Client: My starting design is this nanobody: EVQLVESGGGLVQAGGSLRLSCVASGITSLGGTMAWYRQPPGNERDWVATILGGYPVSADSVKGRFTVSRDNAKNTLYLQMNSLEPEDTATYYCWDNSNQIWGQGTLVTVSS

Its target is a TetR family transcriptional regulator C-terminal domain-containing protein from Actinomycetes: MLAFAAHAIGRSAAARIAGHLHADLPGLERAQLMLEELLPLDEDRRVEVDVWLACRVRSRVDESLAELRGTGWAGERHICRLAVASCHDTPSPEIGKEFADAGMERQAARLHVFMDGLTLQTAAYSRNFTRRASAQSSVKSCAC

This is the structural model for those sequences.
């Protein structure tokens, strides 16, 4: 059941992110909106994050989830690269490919680690409104 | 250099179907974010469908009728268009975010 739920969540998040990616928005605002779709910033997205975290933990001991873990990680990294590219108004590499600019690739990698940490902290401390507002501000700052 | 060439457009009756193709050349894969857009006569270009993170997704206006897919062996992005309506009449464009380029477009005309 986790794999089915994780794919349903992935499709839903991808649809929302695609809407932002293709919107006529300034690059920084586009990046922020795309990344915020991955954060537990409302009840629906909290449920998505909870399921995804559960899937991640289970995949350590359930071989049937190994492919989903890998494709999930690659998708998340790709969104981070899209966000960094949007902030710099530059082309994004293909999914699974790095930026040619090592500095931009380091920025995407740091952003991905930051997003994982932020997701865990905001999910674990969902009642702390200050942390949610800080999370949104930090995403904007960290993407650029 | 990357080039995108759309094909498969033409005249079709309302309720009919078409499959558009976008062949990419000068790239190693279609792993990046590629999308279909359309420009109705006298209007601006609108997003239609994209594959993001491995998930095909479509704009609300064509949801359930249009499906994007790809064939990596052929470096080709497809748009399957079903239940076509006259308001689907437009020039359809392929877009590659990775290289920030457009194809030349293919015209789809849906007659009532």

How does the nanobody sit?

Consultant: Every structure and binding outcome here is a computer prediction, not a measurement. Numbering runs sequentially along each chain, without an antibody scheme.

In CDR2, L52, Y55 and V57 cover the target's helical surface from G10 to A18, with Y55 hydrogen-bonding to target H7. Binder Y37, W47 and T50 surround target H22. In CDR1, T33 and S29 hydrogen-bond to target H78 and E94 respectively, while CDR3's S98 and Q100 meet a target loop at S92 and P91.

Client: Taking the best design so far as the template, what does Y55T do in the first trial?

Consultant: It ranks worse. The tyrosine lies against target G10, R11 and A14 and bonds to H7, whereas threonine reaches only A14. Binder V57 picks up target A18, but that apparently cannot replace the ring's coverage.

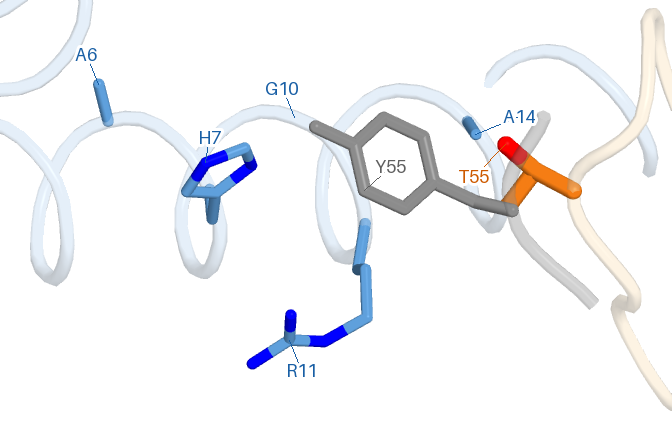
Y55T near target H7, G10, R11 and A14, with the old side chain gray, the new one orange and target residues blue. Here and below, any dashes link polar atoms that lie close in one sampled model; the discussion ignores those that don't recur across predictions.

Client: What about G31K+T33D+N97I?

Consultant: This scores above the start and becomes the template. In CDR1, D33 keeps the hydrogen bond to target H78 and adds packing there, while K31 stays peripheral. In CDR3, I97 replaces glancing contacts with a nonpolar side chain against target H22. Binder W47 gains a hydrogen bond to H22, though Y55 loses its bond to target H7 and L52 leaves target I79. Closer packing around the histidines may explain the gain, but no substitution is isolated.

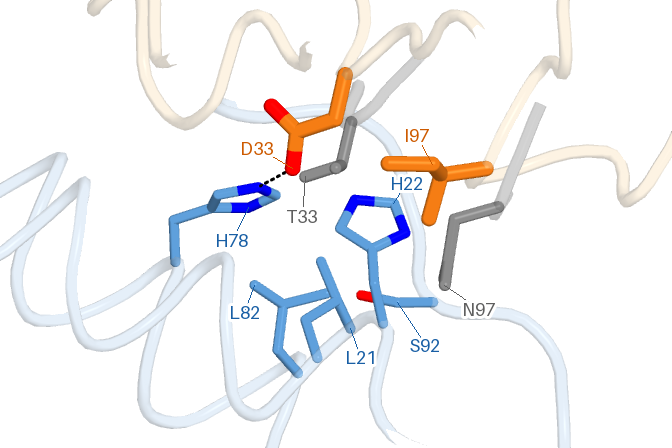
T33D+N97I with target L21, H22 and H78.

Client: How does T50R fare?

Consultant: It is far less likely to bind, by the model. This CDR2 threonine touches and hydrogen-bonds to target H22. The variant has no reliable placement, so I can only infer that arginine is too bulky for that spot.

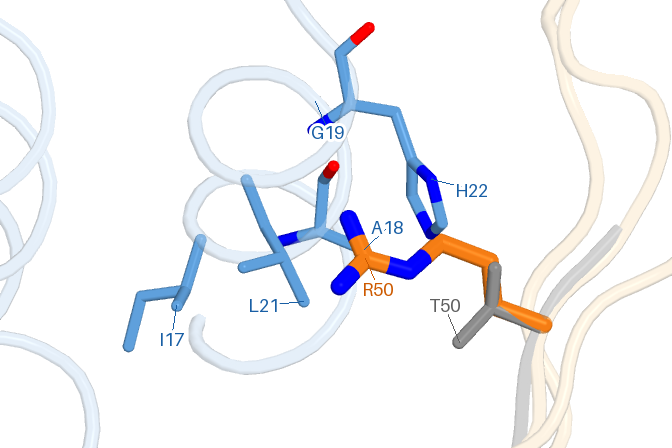
T50R laid onto the earlier design's pose, beside target A18, L21 and H22.

Client: And T50S+Y55V+S98L?

Consultant: That trial falls far below the template, and the model cannot settle on a pose. The substitutions shrink the side chains facing target H22 and the G10 to A14 patch, and remove the hydroxyl that bonds to target S92's backbone. Any of these could contribute.

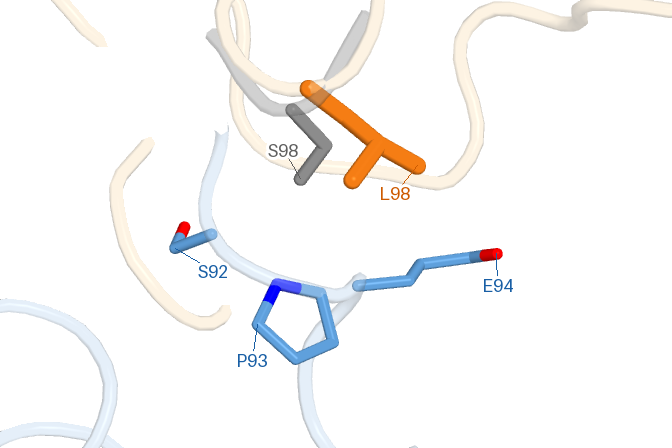
S98L beside target S92, P93 and E94.

Client: What happens with T28R+S98R?

Consultant: The pair underperforms badly in silico. CDR1 position 28 makes no lasting contact either way. R98 trades the hydrogen bond to target S92 for a salt bridge with E94, while binder Q100 loses target P91 and V57 loses target A18. An attractive charge pair seems insufficient to offset those losses.

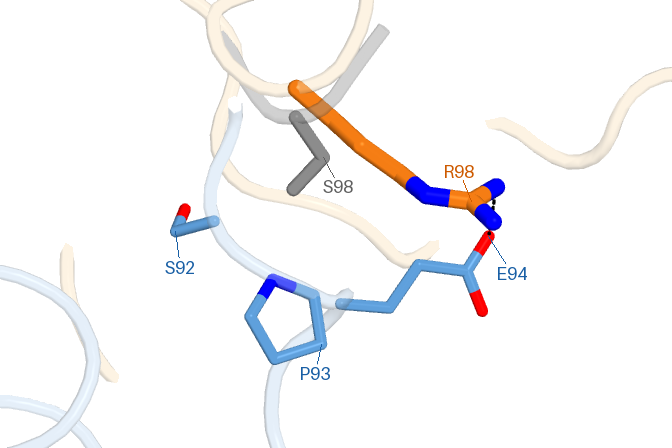
S98R with target S92, P93 and E94.

Client: Where does Y55S+S98E land?

Consultant: Far below the template. S55 only grazes target A14, giving up the ring's packing. E98 rests on target P93, but loses the S92 bond and brings its negative charge near target E94. Lost coverage and repulsion are both plausible causes.

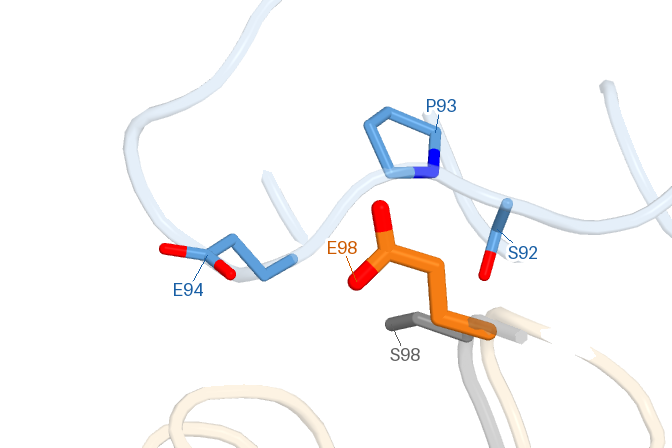
S98E next to target S92, P93 and E94.

Client: Does S29N change anything?

Consultant: It ranks about level, so the template stays. In this template, CDR1's S29 already lacks a stable contact, and asparagine merely brushes target E94, so little seems at stake.

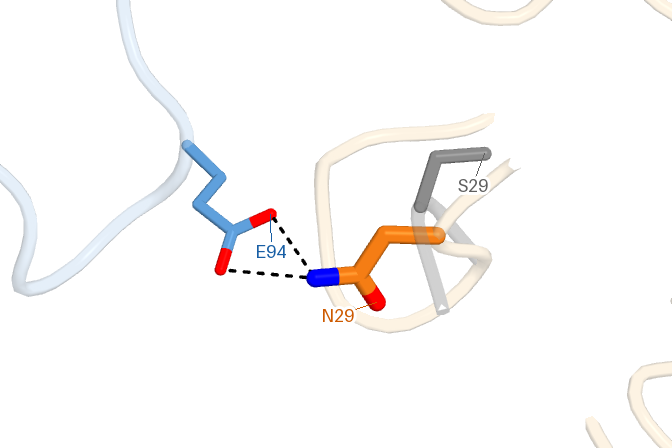
S29N and target E94.

Client: What does S98N do?

Consultant: It outperforms the template in silico and is carried forward. Serine bonds to the backbone of target S92. N98 bonds to S92 both backbone to backbone and through a side chain, bonds to the backbone of target P93, and packs against P93 and E94. Binder I97 also gains target L21, although V57 loses target A14. A neutral amide, able to donate and accept hydrogen bonds, appears well matched to this loop's exposed backbone.

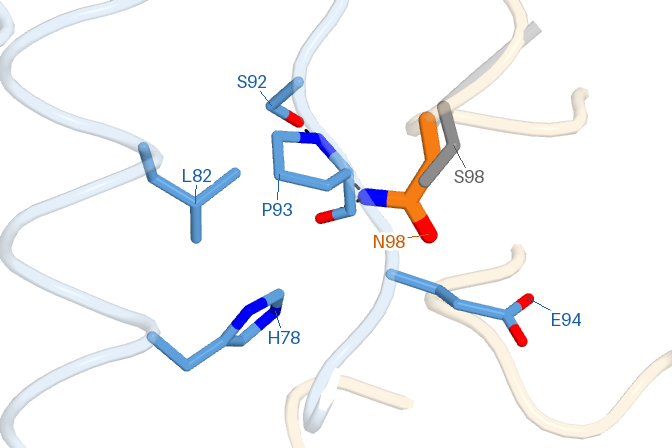
S98N among target S92, P93 and E94.

Client: How about A35E+V57I+N98G?

Consultant: This ranks far worse, with no trustworthy pose to inspect. Glycine removes the amide at the target loop, glutamate puts a charge where CDR1's A35 skims target H22, and isoleucine adds bulk facing target A15 and A18. Their effects cannot be separated.

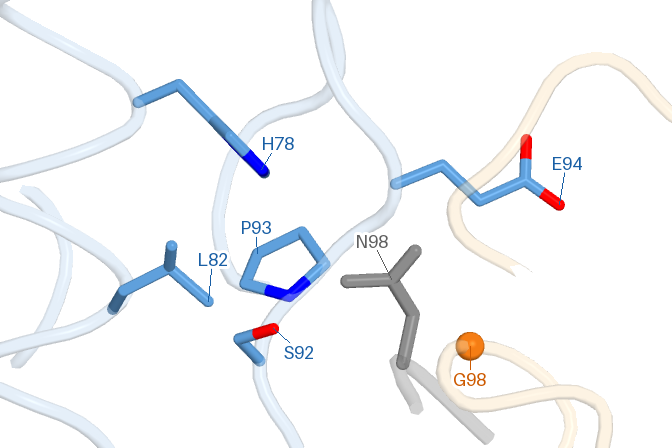
N98G with target S92, P93 and E94.

Client: And N99R+Q100R, both in CDR3?

Consultant: The model finds this more likely to bind, and it becomes the template. Position 99 goes from no consistent contact to a salt bridge with target E94. R100 keeps glutamine's packing on target P91, extends it to D89 and T90, hydrogen-bonds to both their backbones and forms a salt bridge with D89. Long, positive side chains seem to suit the acidic residues flanking this loop, though each substitution's share is unknown.

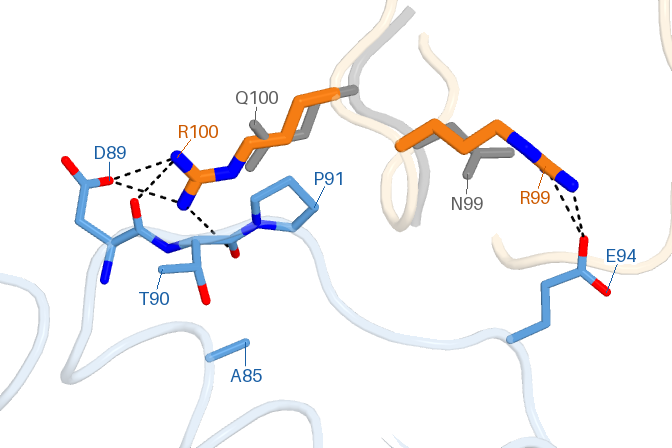
N99R+Q100R with target D89, T90, P91 and E94.

Client: What comes of Y55F?

Consultant: It scores about the same, and the template keeps tyrosine. Phenylalanine covers the same target residues, G10, R11 and A14, suggesting that the ring matters here and the hydroxyl is dispensable.

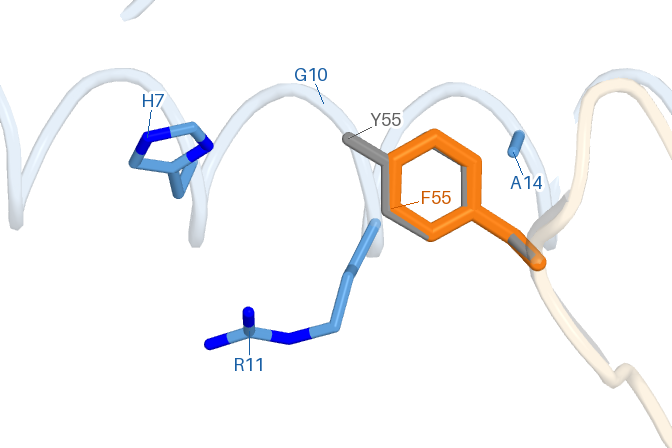
Y55F beside target G10, R11 and A14.

Client: How does G32K+N98V+R100S compare?

Consultant: It scores far below the template. V98 still touches target P93 and E94 but loses the hydrogen bonds, and S100 gives up arginine's hold on target D89 through P91. Binder R99 loses its salt bridge, W47 its bond to target H22, and L52 its contact with target A14. In CDR1, K32 now meets target I95 and K31 pairs with target E94, apparently too little compensation.

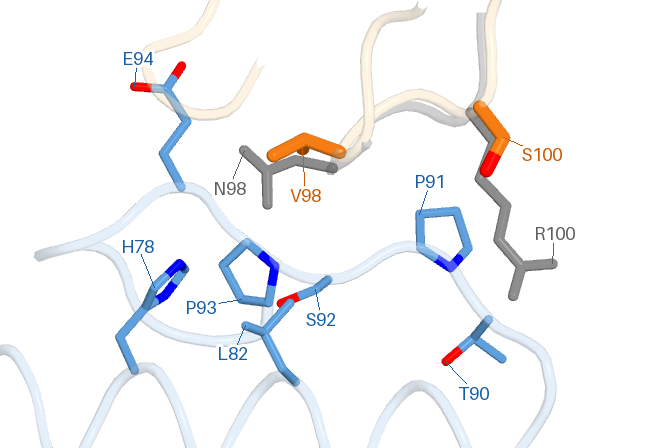
N98V+R100S along target T90 through E94.

Client: What is the result for D33G+Y55R?

Consultant: It ranks far worse, and the model cannot place it with confidence. Glycine removes the side chain engaging target H78, while arginine replaces the ring beside target R11. Lost contacts and charge repulsion are possible reasons, but remain conjecture.

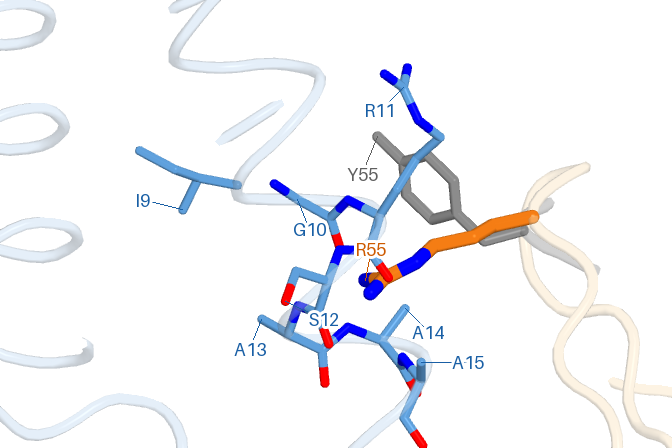
Y55R laid onto the earlier design's pose, near target G10, R11 and A14.

Client: And K31L+L52M+Y55R?

Consultant: This trial underperforms by a wide margin in silico, and the pose shifts. M52 leaves leucine's patch on target A14, I17 and A18 and only skims H78 and I95. R55 holds no steady contact, and L31 stays peripheral. Binder D33 loses its packing on target H78 and W47 its bond to H22. New contacts, such as binder W95 on target H22, apparently cannot make up for CDR2's lost hydrophobic fit.

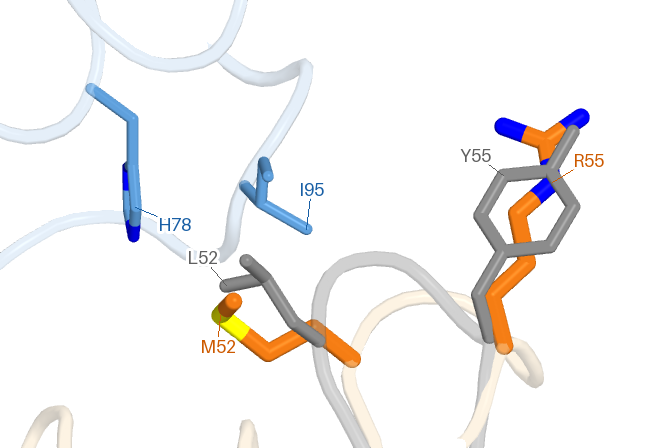
L52M+Y55R with target H78 and I95, the old binder laid onto the new pose.

Client: What about G53D+Y55L?

Consultant: By the model, it is much less likely to bind. In CDR2, G53 only grazes target I95, whereas D53 presses against H78. L55 retains target R11 and A14 but loses G10. Binder V57 also loses target A18, and R100 sits near the like charge of target R30. Leucine may cover the helix less well than a flat ring, but the aspartate could equally be responsible.

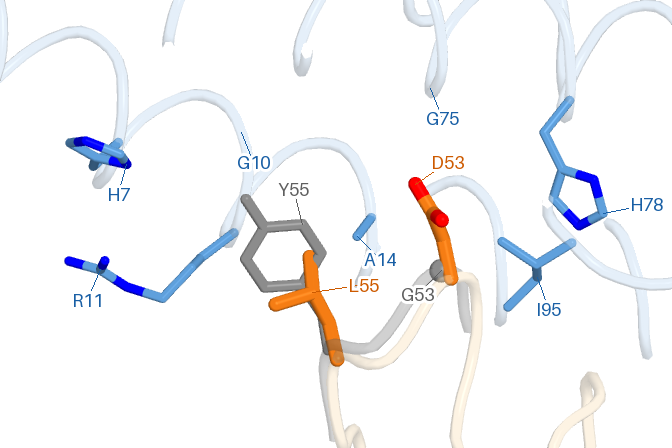
G53D+Y55L with target G10, R11, A14 and H78.

Client: Which design comes out best overall?

Consultant: The one carrying G31K+T33D+N97I+S98N+N99R+Q100R. It ranks far better than the start, and its interface is confidently predicted: EVQLVESGGGLVQAGGSLRLSCVASGITSLKGDMAWYRQPPGNERDWVATILGGYPVSADSVKGRFTVSRDNAKNTLYLQMNSLEPEDTATYYCWDINRRIWGQGTLVTVSS

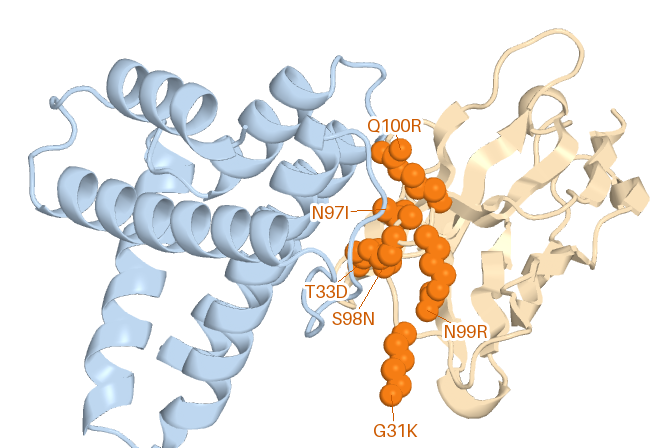
The whole final complex, target pale blue and binder pale orange, with side chains that differ from the start as orange spheres.

Client: So what does this target want from a binder?

Consultant: On the target helix around A14, the predictions favor hydrophobic coverage from binder L52 and V57, plus an aromatic ring at 55, either tyrosine or phenylalanine. Around target H22, they favor packing and hydrogen bonds from binder Y37, W47 and a compact T50, with nonpolar I97 alongside and D33 engaging target H78. On the target loop from D89 to E94, they favor a neutral, hydrogen-bonding asparagine at binder 98, followed by arginines at 99 and 100.

They disfavor arginine at binder 50 and threonine at 55. Other nonaromatic residues at 55, and charged, hydrophobic or glycine replacements at 98, also look best avoided, although that evidence comes only from combined substitutions.